Engineer: The target is the beta subunit of an aromatic-ring-hydroxylating dioxygenase from Alphaproteobacteria, and its site features a loop leucine ringed by side chains of our 85-residue minibinder.

Target sequence: MEMSDGLKREVEELIYRDATLLDRRAWDDWIALFTEDAVFWAPAWASEEETTDDPETQLNLLYLRNRGHIEDRIFRIESRDSYASVPLERTVHVIGNVLVDTVNGEEVSAFANALIHSYSRKGGQTRASLYDYVLRQTGDGLRIARKKVTFIDERLEGPVDVYHL

Starting binder: RDPAEYFRDEALANQGYDPADAEAERDGDKYTLTVEDADGKEVLYELEKQDGYYVLTVVNSPNKQAQLIFDEDGNMWIGTKEKNV

Predicted structure:
């Protein structure tokens, strides 16, 4: 697999689909974007200057080890909504600055930026984050093998779950 | 039923563990949570209730100390040992 304008278009399409399916709560279609072994990771901030960097032994905002865990997380989100009697927040992901970084065999590394507005009865807020993807070519097209989301805020207010990332 | 048990399970799930695989010991307002990482090594968390908040830390991490602070609405903060307002 080589760098090309066609590859960049496929990468952008997948990243935009990731965001769109989350905002539309199309959970099954969204989960299907991931490989079976996909990692979904949002590190915590350890200081004003650095995030945590070992998801196995350090704290994470969220760390999902494979697609099964991603699916389980969606079920937990739906259970929390029922338990708390509070509707899920509404979100809009605005994605920009998509750059293909490297191509190595069947895998592609890419960067993107996200501005994500969320709304609840408590009001709205917008958070900015940096995306680091590893995408893998499969028989069914590109899939997400790793999504790392780094908030630029070392202190967050309000909930953080999959649909904020 | 017990909010502390709910947040124990959420804290473990956020870190990528099945809550059923963790050993949990409670001493008053503090849980000690033990899991095994992918290499089979123990990772120790503490989850402590402090005046309407739940504070999660990794006890046996030699680097990059962080705290996650939760309230009952699920708001999260990254803090130091001192509580953020």

Analyst: That leucine is target L59. Every structure and outcome we discuss is computed, and none is measured. Each step makes replacements in the template, the best binder so far.

Engineer: First come Q67->N and D73->Q. Strand residue Q67 grazes target L59, and loop residue D73 grazes target K122. Do they reduce binding?

Analyst: No, predicted binding holds. N67 stays marginal and Q73 has no lasting contact. New hydrogen bonds from binder N75 and M76 bring no net gain, so the template stays.

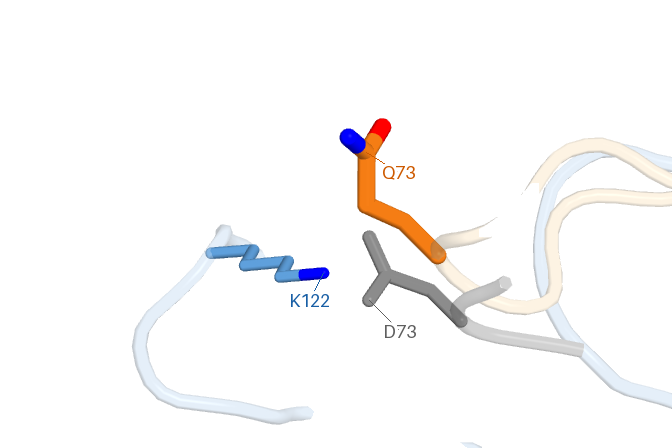
D73->Q near target K122, with the old side chain gray, the new one orange and target residues blue. In every panel, a dashed line is a polar contact in that particular model; only those that persist from model to model count as bonds in the text.

Engineer: Strand residue M76 rests against target V160. Tell me what M76->I does to affinity.

Analyst: It leaves predicted affinity about unchanged. I76 trades that packing for a backbone hydrogen bond with target L156, apparently an even exchange.

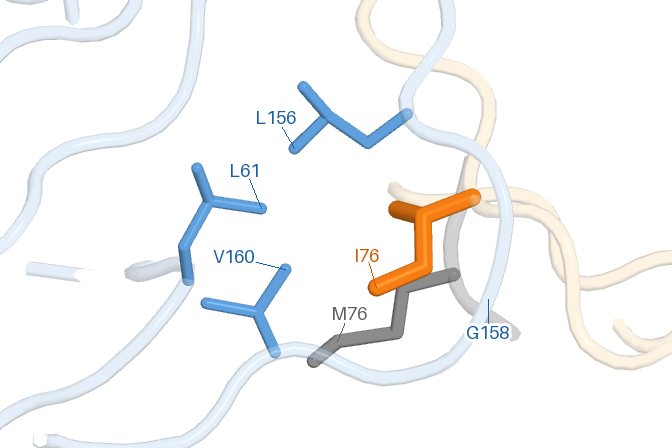
M76->I with target L61, L156, G158 and V160.

Engineer: Loop residue K64 has no stable target contact. Is K64->I an improvement?

Analyst: No, a predicted step backward. I64 gains packing against target Q58, so the contacts leave the loss unexplained.

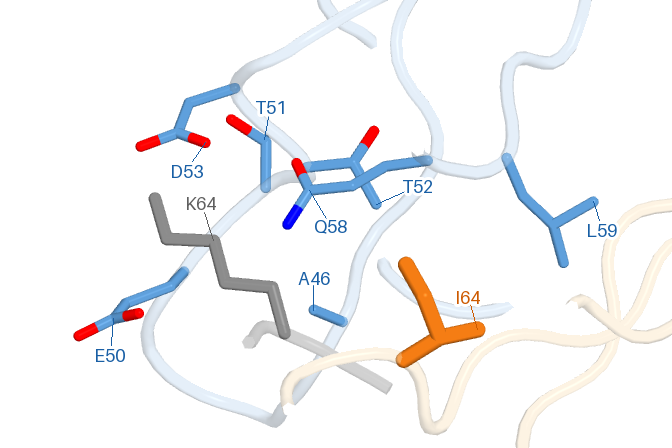
K64->I near target A46, Q58 and L59.

Engineer: Helix residue Q15 packs against target L59 and N60, hydrogen-bonding to N60's backbone and side chain. Indicate whether Q15->I raises, lowers or preserves binding.

Analyst: It lowers predicted binding sharply, and the binder has no reliable placement. Isoleucine lacks glutamine's amide, which probably anchors the helix to N60.

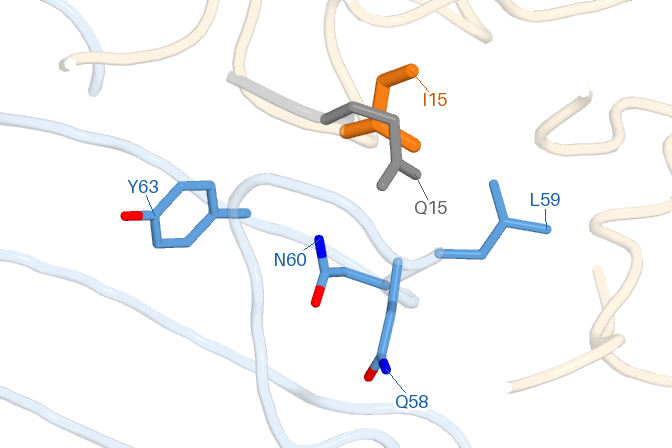
Q15->I with target Q58, L59, N60 and Y63.

Engineer: Next are N75->D and M76->Y, on a strand where N75 brushes target P159 and M76 meets target V160. Do they reduce binding?

Analyst: No, modelled binding holds. D75 forms a salt bridge with target K122, and Y76 lies across target G158, P159 and V160. Lost contacts with target E56, T57 and L59 may offset that.

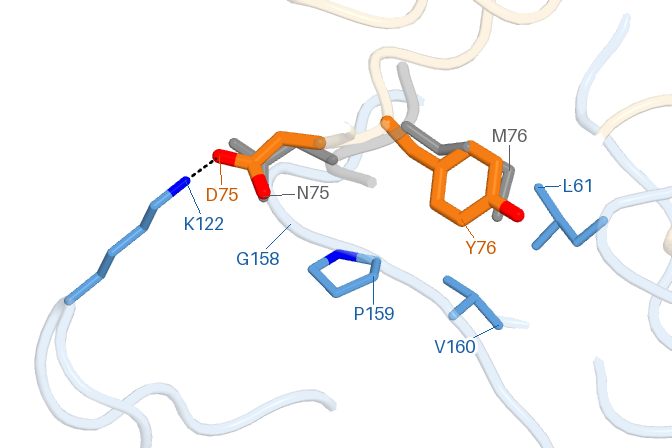
N75->D and M76->Y with target K122, G158, P159 and V160.

Engineer: Back to Q15 and its bonds to target N60. What does Q15->R do to affinity?

Analyst: It lowers predicted affinity. R15 bonds to the backbone of target P55 and E56 instead, while binder G16 and Y17 each lose a hydrogen bond. Polarity alone seems insufficient without glutamine's fit to N60.

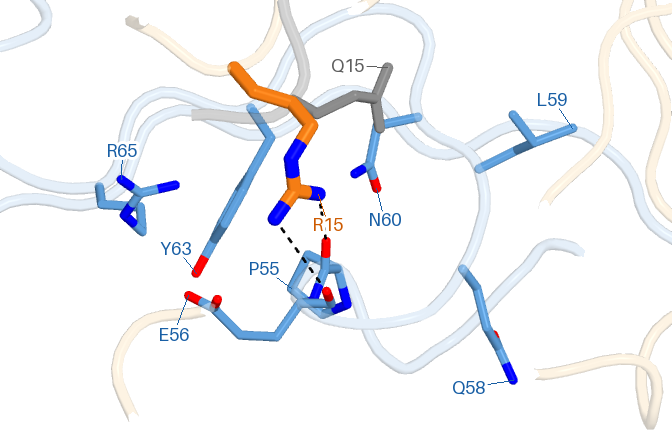
Q15->R with target P55, E56, N60 and R65.

Engineer: Loop residue A38 hydrogen-bonds through its backbone to target E56. Does A38->K improve on the template?

Analyst: No, it is predicted to be roughly equal. K38 leans against E56 without a salt bridge, and the backbone bond goes.

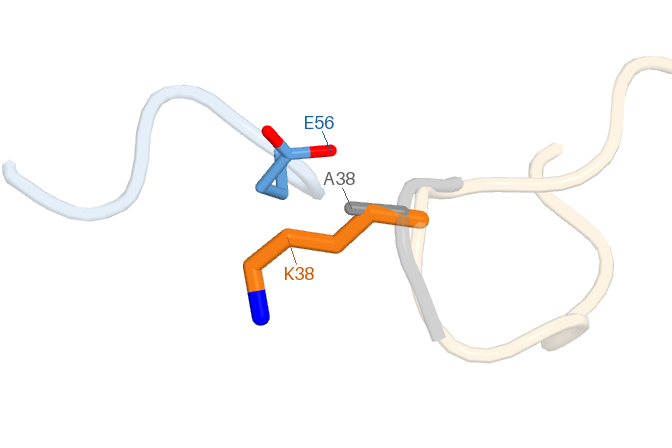
A38->K beside target E56.

Engineer: Helix residue N14 touches target L62, bonds to target R73 and pairs backbones with target Y63. Does N14->L raise, lower or preserve binding?

Analyst: It preserves it in the prediction. L14 keeps only the backbone pairing, suggesting the main chain matters most here.

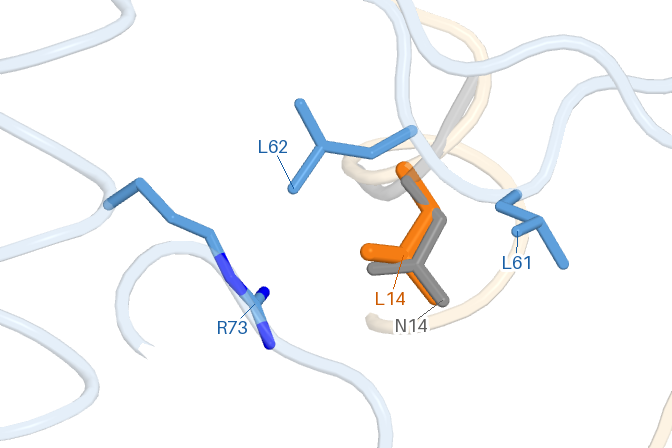
N14->L with target L61, L62 and R73.

Engineer: Now Y45->W and K64->A. Strand residue Y45 presses on target L59, while K64 holds no contact. Do they reduce binding?

Analyst: Yes, they reduce predicted binding. W45 still meets L59 and A64 stays free, but binder Q15 loses its L59 packing. The larger ring may crowd it, though both variants lacking K64 fare worse, so the blame is unclear.

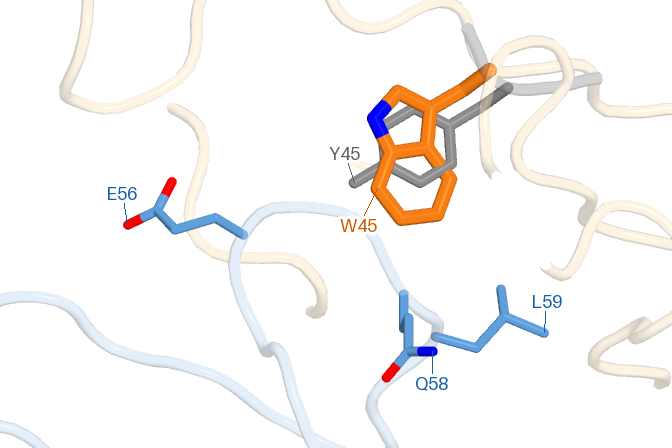
Y45->W with target E56, Q58 and L59.

Engineer: Q15 grips target N60, and strand residue I78 lies against target L61. Tell me what Q15->L with I78->L does to affinity.

Analyst: Predicted affinity falls steeply. L78 reaches target A44, L61 and L156, but L15 only skims its neighbours. Given the other replacements at 15, the missing amide is the likelier cause.

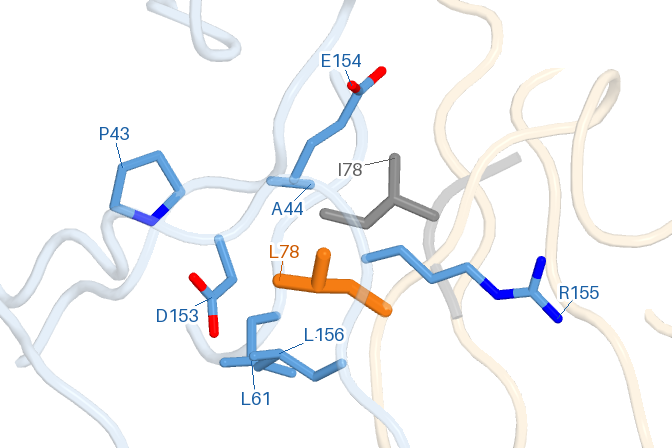
I78->L with target A44, L61 and L156.

Engineer: Helix residue E10 forms salt bridges with target R73, R76 and R80, and strand residue L68 contacts target L61. Is E10->L with L68->M an improvement?

Analyst: No, roughly equal as modelled. M68 keeps the L61 contact and L10 gives up the bridges. They may be worth little, or a new backbone bond between binder I78 and target E154 may compensate.

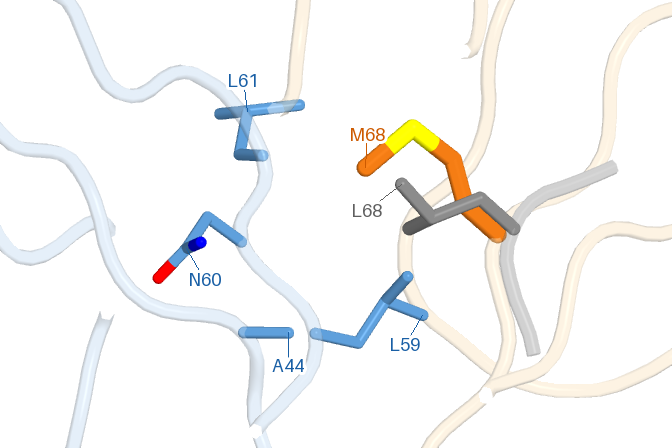
L68->M with target A44, L59, N60 and L61.

Engineer: Strand residue D37 lightly touches target E56 and T57, and I78 meets target L61. Indicate which way D37->L with I78->V moves binding.

Analyst: Predicted binding is preserved. L37 packs against E56 and V78 still reaches L61, while binder A38 loses its bond to E56. The changes may cancel, and the starting binder remains the template.

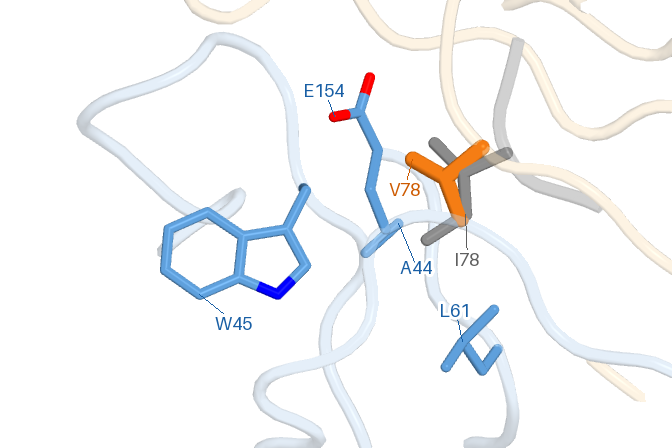
I78->V with target A44, W45, L61 and E154.

Engineer: Next, A13->D and D73->S. Helix residue A13 sits against target R76, and binder D73 grazes target K122. Do they reduce binding?

Analyst: No, they increase predicted binding, and both enter the template. D13 forms salt bridges with target R73 and R76, with binder E10 losing its bridge to R73. S73 merely skirts target G158 and P159. An acid facing arginines plausibly explains the gain, though neither replacement appears alone.

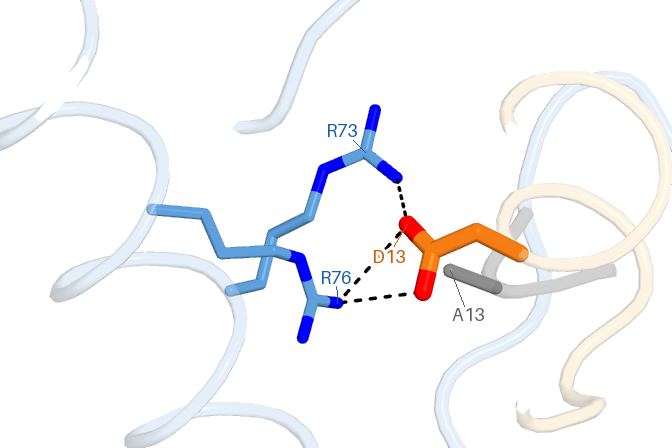
A13->D with target R73 and R76.

Engineer: In this template A38 only brushes target E56, and loop residue V59 has no steady contact. What do A38->S and V59->L do to affinity?

Analyst: They raise predicted affinity, and both carry forward. S38 bonds to E56 through backbone and hydroxyl, while binder L59 stays off the target. A small donor probably suits that carboxylate, but the credit belongs to the pair.

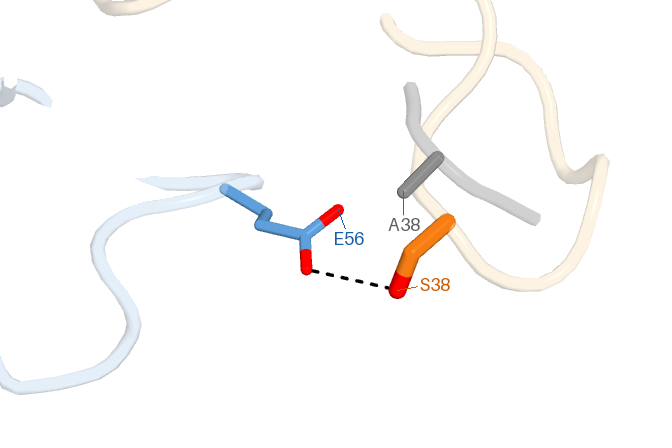
A38->S beside target E56.

Engineer: Loop residue S61 grazes target T57 and Q58, and L68 now only skims target L59, N60 and L61. Is S61->T with L68->Y an improvement?

Analyst: No, a step backward in the prediction. T61 bonds to the backbone of T57, while Y68 makes little contact. The ring may fit poorly, but the contacts don't settle the cause.

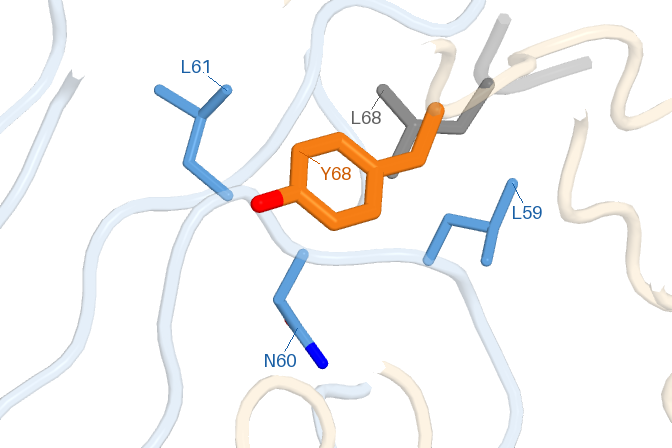
L68->Y with target L59, N60 and L61.

Engineer: Take S61 again, at the edge of target T57 and Q58. Does S61->W raise, lower or preserve binding?

Analyst: It preserves computed binding. W61 covers target A46, T52, Q58 and L59, but binder Y45 leaves that leucine and binder K83 loses its bridge to target E48. The new packing seems to displace existing contacts, and the template stays.

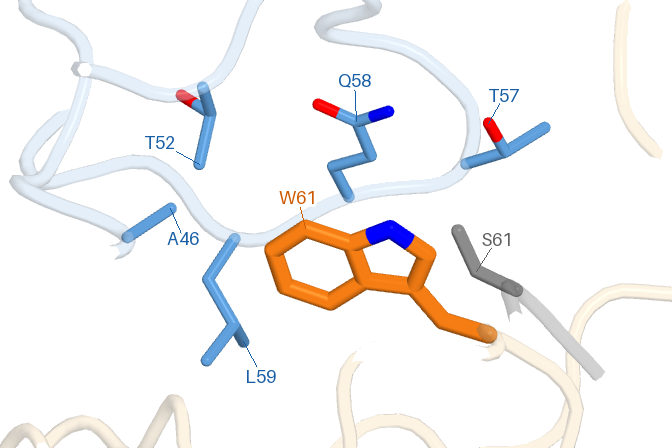
S61->W with target A46, T52, T57, Q58 and L59.

Engineer: I78 now packs against target W45, L61 and E154. Does I78->Q reduce binding?

Analyst: No, it increases predicted binding and joins the template. Q78 keeps that packing, hydrogen-bonds to the backbone of target W45 and D153, and pairs backbones with E154. Binder G79 also pairs with W45. Glutamine's amide probably satisfies backbone groups that a hydrocarbon side chain cannot.

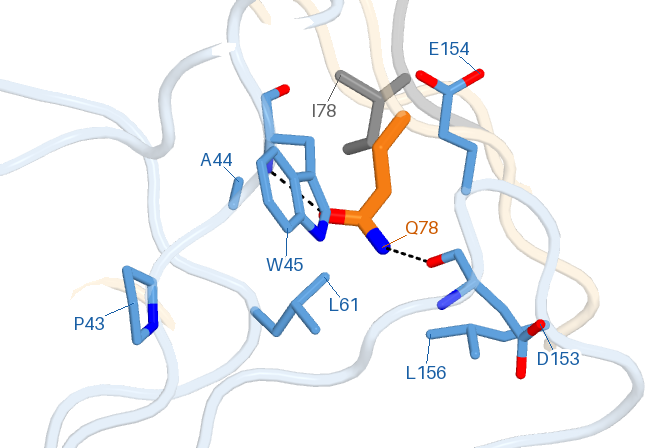
I78->Q with target W45, L61, D153 and E154.

Engineer: Which design is best overall, and what does this target want?

Analyst: This last template, with A13->D, A38->S, V59->L, D73->S and I78->Q. It is predicted to bind far better than the start, with a confidently modelled interface.

Final binder: RDPAEYFRDEALDNQGYDPADAEAERDGDKYTLTVEDSDGKEVLYELEKQDGYYVLTVLNSPNKQAQLIFDESGNMWQGTKEKNV

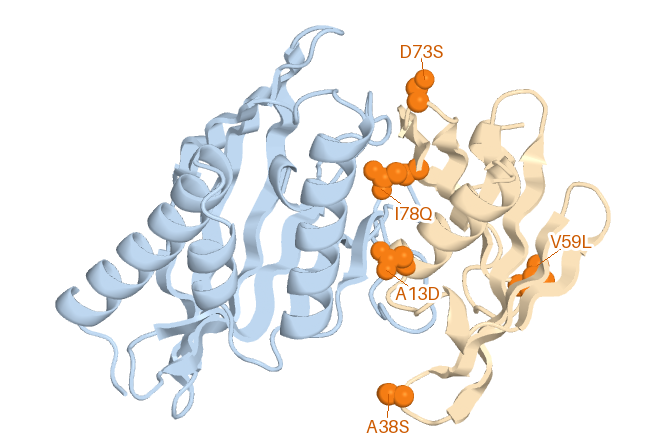
The whole final complex, with the target pale blue, the binder pale orange and side chains that differ from the start as orange spheres.

Analyst: The predictions favor glutamine at binder 15 for target N60, and at binder 78 for the backbone of target W45 and D153. Binder N14 and G16 pair backbones with target Y63, while binder Y45, L56, V58 and L68 give target L59 a hydrophobic seat. With less certainty, they favor an acid at binder 13 facing target R73 and R76, and a small hydrogen-bond donor at binder 38 for target E56.

They disfavor hydrophobic residues or arginine at binder 15 and isoleucine at 64, and possibly larger rings at 45 and 68. Extra bulk at binder 61 or 76 adds packing without a predicted gain.